The starting design is a nanobody that sits against its target, the UPF0148 protein APE_0207 from Aeropyrum, mainly through CDR3. Nothing here was measured experimentally: the structures and the effects on binding are all computational predictions.

Target sequence: MGGEGPGSDDIVKKMAQLMMQGAVMLDKTCPADGLPLFKLKTGDVVCPVHGKVVIVASDEEARDVEVEEIIREVRYRAARNVMKGLEEDNVDTVSKWLGVLETAERILAIRRGSRQGQGSVRGEGRESK

Starting nanobody sequence: QVQLVESGGGLVQAGGSLTLSCVASGRTFSSYSMGWFRQAPGKEREFVAAIDPSGIYINYADSVKGRFTISRDDAKNTVYLQMNSLKPEETAVYYCAAFRIRGLFGGNIIIVYWGQGTQVTVSS

Modelled complex:
Amino acid sequence: MGGEGPGSDDIVKKMAQLMMQGAVMLDKTCPADGLPLFKLKTGDVVCPVHGKVVIVASDEEARDVEVEEIIREVRYRAARNVMKGLEEDNVDTVSKWLGVLETAERILAIRRGSRQGQGSVRGEGRESK
Amino acid sequence: QVQLVESGGGLVQAGGSLTLSCVASGRTFSSYSMGWFRQAPGKEREFVAAIDPSGIYINYADSVKGRFTISRDDAKNTVYLQMNSLKPEETAVYYCAAFRIRGLFGGNIIIVYWGQGTQVTVSS
Repeated sequence: MGGEGPGSDDIVKKMAQLMMQGAVMLDKTCPADGLPLFKLKTGDVVCPVHGKVVIVASDEEARDVEVEEIIREVRYRAARNVMKGLEEDNVDTVSKWLGVLETAERILAIRRGSRQGQGSVRGEGRESK
Repeated sequence: QVQLVESGGGLVQAGGSLTLSCVASGRTFSSYSMGWFRQAPGKEREFVAAIDPSGIYINYADSVKGRFTISRDDAKNTVYLQMNSLKPEETAVYYCAAFRIRGLFGGNIIIVYWGQGTQVTVSS
């Protein structure tokens, strides 16, 4: 980022932009740079320098998050590929990518249901070892 | 996985200096960003300093800028925190942290590994 590091005018402007867009500054800071974290209306947590972040404390947790992010990316690309298939009048492309989209949505719904069925912890069991 | 062991804590008079060390065990120290955090009694753990894998991007909390220096020695798998002009309010357990940022399509994942901490006590 402009080479000045955290605390530069560019970072201050990014934080102001986040707040103007409705993000809520959290009490927690980014472990990589110490800047305040912000929660977007979407629920995403962002660092002004690193963008969207998901902070985990173990390789196992990281792998679990990576899988979920991959499925969300599949969902995004499937939707865009449906649009491309429509533009090309290619019913096979549309059909295939709608199937991919459906599968991705089902996987995400299952993962949400598992978390809402509660892991029998208080949800703040992030005291990783 | 990485294991972190801090050392160098102790009792020091206000205005004094102290150097903390953190030795990392495990593979790929050179790929981790390293940082220092501290936690005073009854307070939340707070950021002190961080240094990226290249050693070029260094961040400090405003309260320590100009007095603390973070550095790394990849040959020894060690990160250091030189603390000068220490103040009594900087009494805390200091934690070493290793973290890696992995880019994914819609965002980043920050993996953080913590050390056990080392006590720094600054007496007036």

Residues are numbered sequentially along each chain, without an antibody numbering scheme. Binder residues 108 to 112 run alongside the target strand from Lys52 to Val56 and pair with it through backbone hydrogen bonds. Binder Arg102, Leu104 and Phe105 meet a target helix at Glu66, Glu69, Ile70 and Glu73, while binder Phe37, Phe47, Asn59 and Phe99 cover the target loop from Pro31 to Gly34. Each step is compared with the baseline, the best design up to that point.

In step 1, the CDR2 substitution p.Ala50Leu is predicted to leave binding essentially unchanged. Ala50 only grazes target Pro31 and Ala32, whereas leucine rests against Ala32. Binder Asn59 trades its packing against target Asp33 for a hydrogen bond to that residue's backbone, and binder Tyr57 reaches target Gly5. The larger side chain seems to fit without offering an advantage, and the starting design remains the baseline.

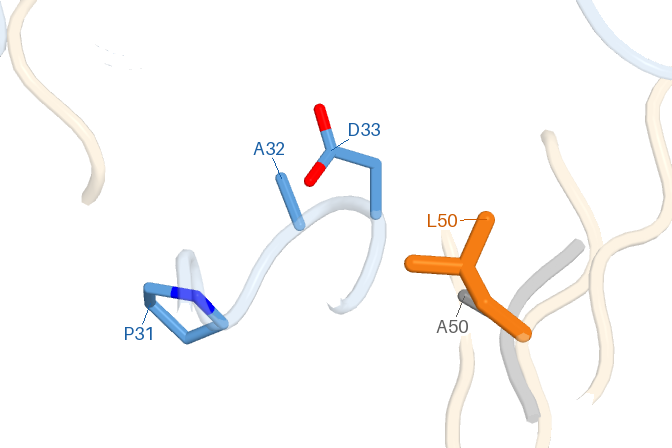
The p.Ala50Leu site near target Pro31, Ala32 and Asp33, with the old side chain in gray, the new one in orange and target residues in blue. Only one of the repeated predictions is pictured each time, with dashes for its possible hydrogen bonds; a bond that most other predictions lack is treated as absent in the text.

In step 2, the p.Ile110Leu variant is predicted to bind less avidly than the baseline. Ile110, in the paired CDR3 strand, lies against target Val53 and bonds to the backbone of Val54. Leucine keeps that bond, adds one to Val56, and exchanges Val53 for Pro31, Ala32 and Ile55. These contacts do not explain the decline, though the β-branched isoleucine may better suit an extended strand. Ile110 stays.

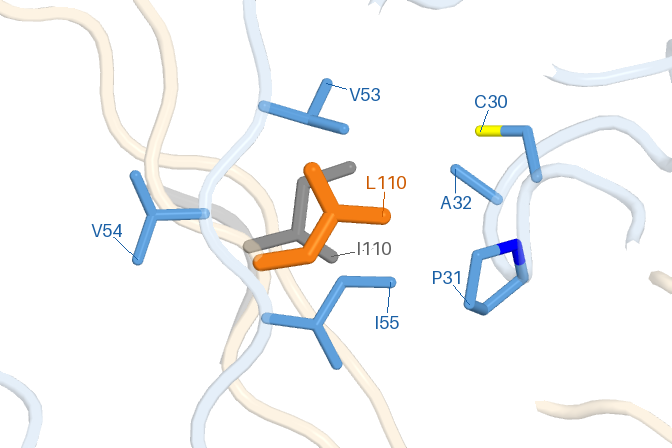
The p.Ile110Leu site with target Pro31, Ala32, Val53, Val54 and Ile55.

In step 3, all told, the p.Gly106Phe variant is predicted to bind much as the baseline does. Gly106 in CDR3 hardly reaches target Glu73, and phenylalanine only brushes Lys52, Glu69 and Glu73, although binder Ile110 gains contact with target Pro31. These charged neighbors probably give an aromatic ring little to nestle against. The substitution is not kept.

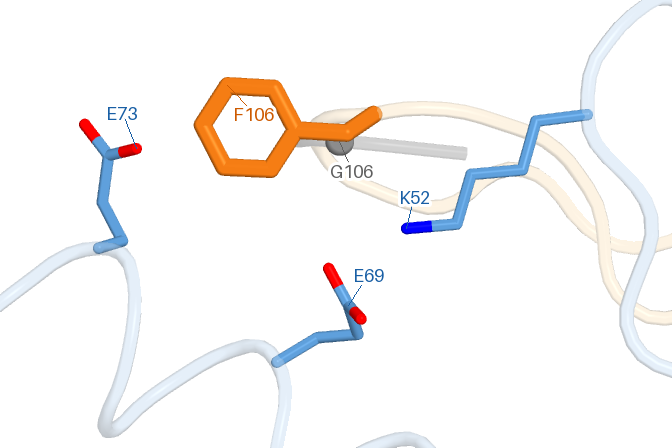
The p.Gly106Phe site with target Lys52, Glu69 and Glu73.

Introduced into the baseline at step 4, p.Val112Gly produces a predicted loss in binding. Val112 fits against target Pro31 and Ile55 and bonds to the backbone of Val56; with glycine, the nanobody cannot be placed reliably on the target. Removing the side chain probably both empties a hydrophobic site and loosens the CDR3 strand. The baseline stands.

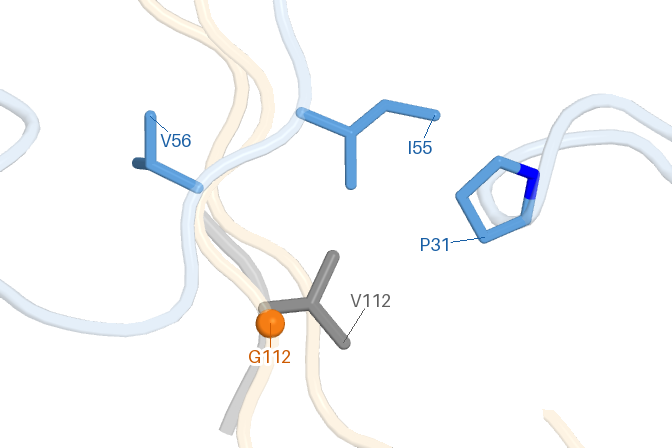
The p.Val112Gly site with target Pro31, Ile55 and Val56.

Step 5 makes three changes to the binder: p.Asn59Asp, p.Arg102Pro and p.Ile109Leu. The predicted outcome is a decline in binding. In the baseline, Asn59 touches target Asp33, Arg102 forms a salt bridge with Glu66, and Ile109 touches Val65. The variant has no dependable pose. Placing an acid beside Asp33 and removing the charge partner of Glu66 are both plausible costs, but they cannot be separated here. All three are discarded.

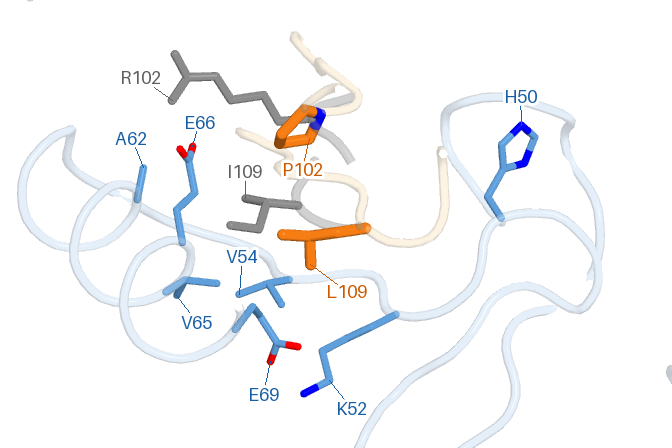
The p.Ile109Leu and p.Arg102Pro sites with target residues including Val54, Val65, Glu66 and Glu69.

In step 6, p.Val112Ile is predicted to strengthen binding. Isoleucine retains the contact with target Pro31 and the backbone bond to Val56, though not the contact with Ile55. Nearby, binder Ile110 gains target Pro31 and binder Ile111 gains Ser58. Given the glycine result, this position appears to favor hydrophobic bulk, and the slightly larger β-branched side chain may seat the strand better. This variant becomes the baseline.

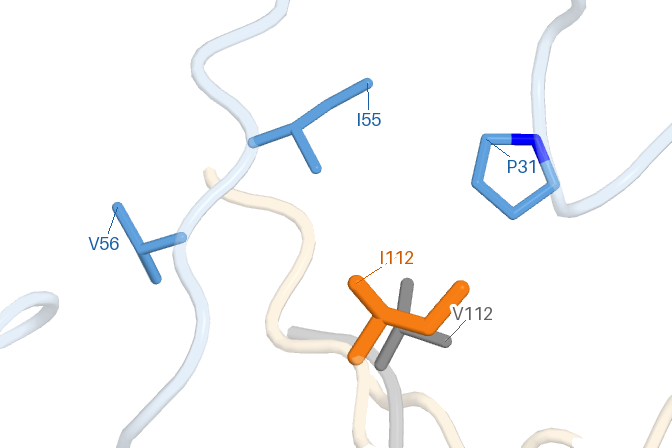
The p.Val112Ile site with target Pro31, Ile55 and Val56.

In step 7, the p.Gly106Arg variant is expected to bind about as well as the baseline. Glycine here only skims target Lys52, while arginine forms a salt bridge with Glu73. Binder Ile109 also gains target Val54 and loses Glu66. An exposed ion pair may barely repay the cost of desolvating and ordering a long side chain. The baseline keeps Gly106.

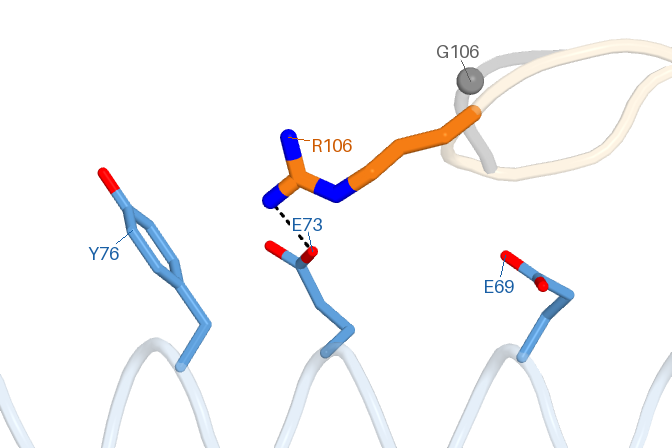
The p.Gly106Arg site with target Glu69, Glu73 and Tyr76.

In step 8, all told, the variant carrying p.Arg100Ser, p.Gly107Glu and p.Asn108Phe is predicted to bind far more weakly. In the baseline, Arg100 forms a salt bridge with target Asp59, Gly107 lies at the fringe of Lys52, and Asn108 bonds to the backbones of His50, Lys52 and Val54. No reliable arrangement emerges for the variant. Crowding the start of the paired strand or losing glycine's flexibility could be responsible, but no single substitution can be blamed. None is kept.

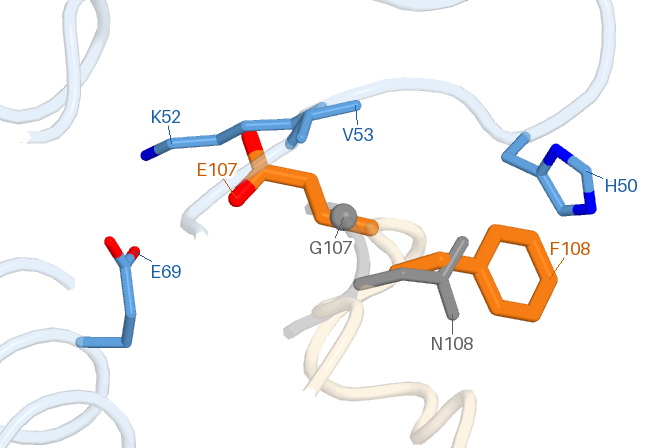
The p.Asn108Phe and p.Gly107Glu sites with target His50, Lys52, Val53 and Glu69.

Introduced together at step 9, p.Phe105Asn, p.Gly107Ser and p.Ile112Pro produce a large predicted loss in binding. Phe105 ordinarily covers target Ile70 and Glu73, Gly107 is close to Lys52, and Ile112 meets Pro31 and pairs with Val56. The variant's placement is uncertain. Proline lacks the amide hydrogen used in strand pairing, and asparagine is a poor cover for Ile70, so either could contribute. The set is rejected.

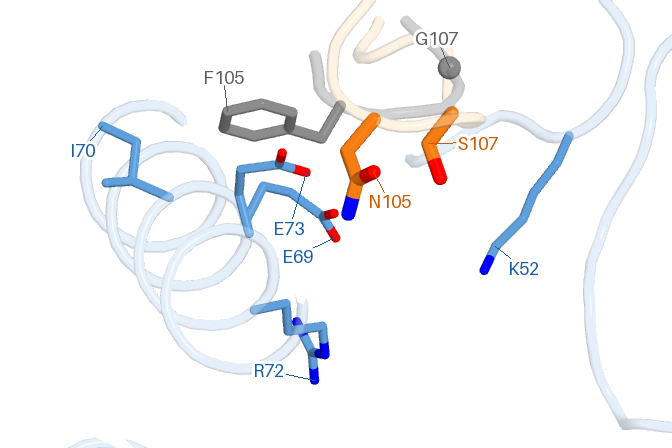
The p.Phe105Asn and p.Gly107Ser sites with target Lys52, Glu69, Ile70, Arg72 and Glu73.

Step 10 changes the binder by p.Asn59Trp, p.Arg100His and p.Ile109Phe. The predicted outcome is a steep decline in binding. In the baseline, Asn59 bonds to the backbone of target Ala32 and touches Asp33, Arg100 pairs with Asp59, and Ile109 lies against Ala62, Val65 and Glu66. The variant cannot be positioned with confidence. The bulky rings at 59 and 109 may overfill their sites, although neither is tested alone. The baseline is retained.

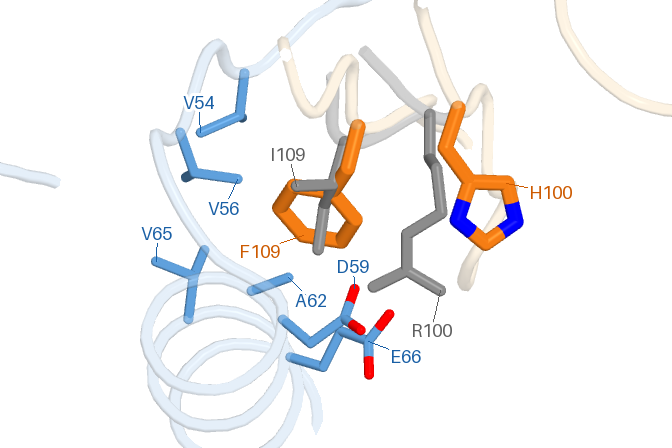
The p.Ile109Phe and p.Arg100His sites with target Val54, Val56, Asp59, Ala62, Val65 and Glu66.

In step 11, p.Phe99Ile is predicted to strengthen binding greatly. Both side chains at this CDR3 position contact target Pro31 and Ala32, so local contacts alone do not account for the gain. Elsewhere, binder Ile112 picks up target Ile55, binder Tyr113 shifts from Ser58 to Asp59, and binder Asn59 loses its bond to Ala32. The smaller aliphatic side chain may let CDR3 settle more snugly around the target loop. The new baseline carries Ile99 and Ile112.

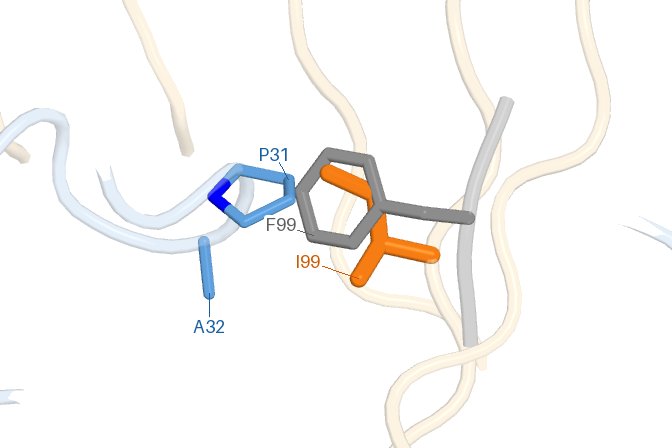
The p.Phe99Ile site with target Pro31 and Ala32.

In step 12, the variant with p.Gly106Tyr, p.Ile109Val and p.Ile111Phe is expected to bind far less avidly than the baseline. Tyr106 makes a backbone hydrogen bond to target Glu69, Val109 meets Val54 and Val56 in place of Val65 and Glu66, and Phe111 contacts Val56 and Ala62 as isoleucine does. Binder Tyr113 loses its packing against target Asp59. Less bulk at 109 and more at 111 may fit poorly between the target's strand and helix, but the individual effects are unresolved. All are dropped.

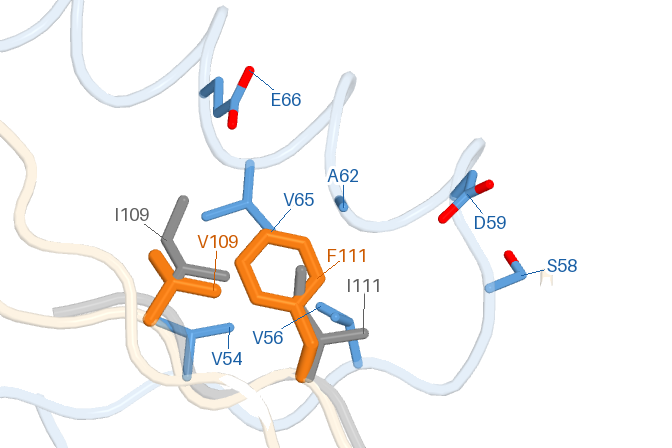
The p.Ile111Phe and p.Ile109Val sites with target residues including Val54, Val56, Ala62, Val65 and Glu66.

In step 13, all told, the p.Leu104Lys variant is predicted to bind more weakly. Leu104 lies across target Glu66 and Glu69, whereas lysine touches only Glu66 and forms no salt bridge. Despite its acidity, this patch seems better served by a nonpolar side chain covering the glutamates' carbon stems. Leu104 is retained.

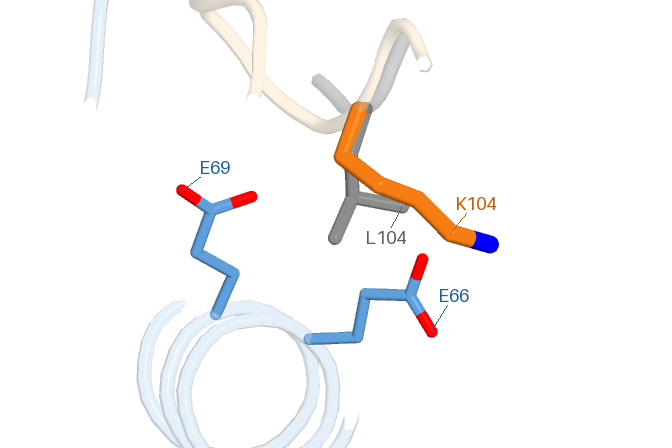
The p.Leu104Lys site with target Glu66 and Glu69.

Introduced into the baseline at step 14, p.Ile109Leu produces no net change in predicted binding. Leucine keeps isoleucine's contacts with target Val65 and Glu66 and adds Val54, Val56 and Ala62. The groove appears to accept either isomer, which suggests that the decline in step 5 owes more to the other substitutions. The baseline is unchanged.

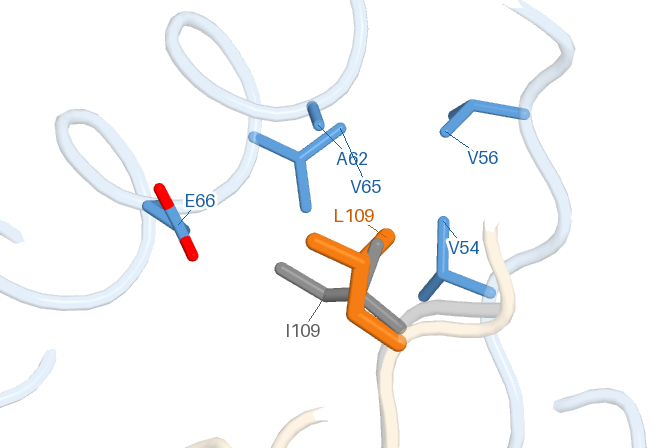
The p.Ile109Leu site with target Val54, Val56, Ala62, Val65 and Glu66.

Step 15 makes the change p.Gly106Arg, now in the presence of Ile99. The predicted outcome for binding is no appreciable change. Where glycine scarcely meets target Lys52, arginine makes a backbone hydrogen bond to it, forms a salt bridge with Glu73 and leans against Tyr76. As in step 7, contacts at this peripheral position seem to count for little, and the variant is not adopted.

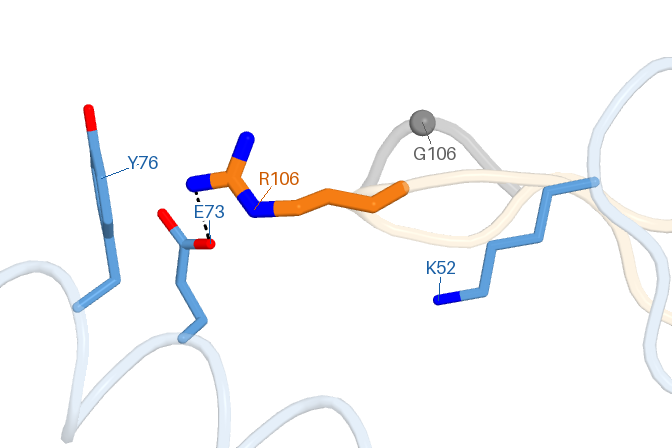
The p.Gly106Arg site with target Lys52, Glu73 and Tyr76.

In step 16, the combination of p.Arg100Ile, p.Gly106Arg and p.Ile109Leu is predicted to strengthen binding. Arg100 has no stable target contact in this baseline, and neither does Ile100. Arg106 only grazes target Lys52, Glu69, Glu73 and Tyr76, while Leu109 again spans Val54, Val56, Ala62, Val65 and Glu66. Binder Leu104 loses target Glu66. Since Arg106 and Leu109 are each predicted to be neutral alone, the gain may come from Ile100 shaping CDR3 or from the substitutions acting together; the contacts do not settle this. All three enter the baseline.

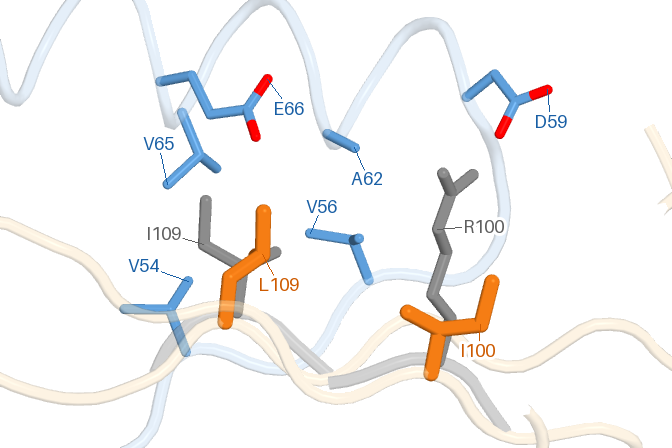
The p.Ile109Leu and p.Arg100Ile sites with target Val54, Val56, Asp59, Ala62, Val65 and Glu66.

In step 17, the variant with p.Ala50Thr, p.Asn108Val and p.Leu109His is predicted to bind far less avidly than the baseline. Thr50 touches target Ala32 and bonds to its backbone. Val108 keeps the strand pairing and contacts His50 and Val53, but lacks asparagine's bond to the His50 backbone. His109 loses Val56 and Ala62. Among other shifts, binder Glu44 gains a salt bridge with target Lys28, while binder Ile99, Ile110 and Tyr113 lose packing against Ala32, Ile55 and Asp59, respectively. A polar ring in the hydrophobic groove and the missing asparagine bond are plausible causes, though neither is isolated. None is carried forward.

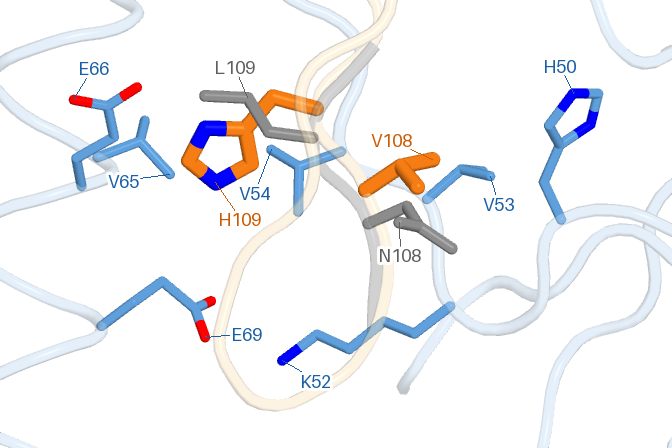
The p.Leu109His and p.Asn108Val sites with target residues including His50, Lys52, Val53, Val54, Val65 and Glu66.

The best design overall is that of step 16, carrying p.Phe99Ile, p.Arg100Ile, p.Gly106Arg, p.Ile109Leu and p.Val112Ile. Its interface is modelled with confidence, and it is predicted to bind far better than the starting design.

Final nanobody sequence: QVQLVESGGGLVQAGGSLTLSCVASGRTFSSYSMGWFRQAPGKEREFVAAIDPSGIYINYADSVKGRFTISRDDAKNTVYLQMNSLKPEETAVYYCAAIIIRGLFRGNLIIIYWGQGTQVTVSS

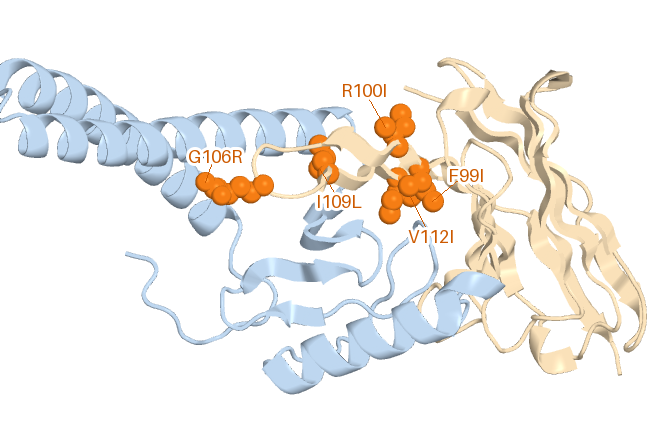
The whole final complex, with the target in pale blue, the binder in pale orange and the side chains that differ from the start as orange spheres.

For this target, the predictions favor a CDR3 strand that pairs with the backbone of target Lys52, Val54 and Val56 and presents aliphatic side chains on both faces. On one face, binder Ile110 and Ile112 meet target Pro31 and Ile55, with the smaller Ile99 preferred to phenylalanine beside Ala32. On the other, leucine or isoleucine at binder position 109 and isoleucine at 111 fill the groove lined by target Val54, Val56, Ala62 and Val65. Binder Asn108 secures the strand's start at target His50, and binder Phe37 and Phe47 cover the Pro31 loop. The target helix is met by nonpolar binder Leu104 and Phe105, with binder Arg102 pairing with Glu66, while binder Arg27 and Tyr113 engage target Asp59.

The predictions disfavor glycine at binder position 112, leucine at 110 and lysine at 104. Proline in the paired strand, rings at 108, 109 or 111, and replacements of Asn59, Arg102, Phe105 or Gly107 also warrant caution, though these appear only in combined substitutions. Added contacts at binder positions 50 and 106 bring no predicted gain by themselves; the clearest predicted gains come from adjusting hydrophobic shape around target Pro31.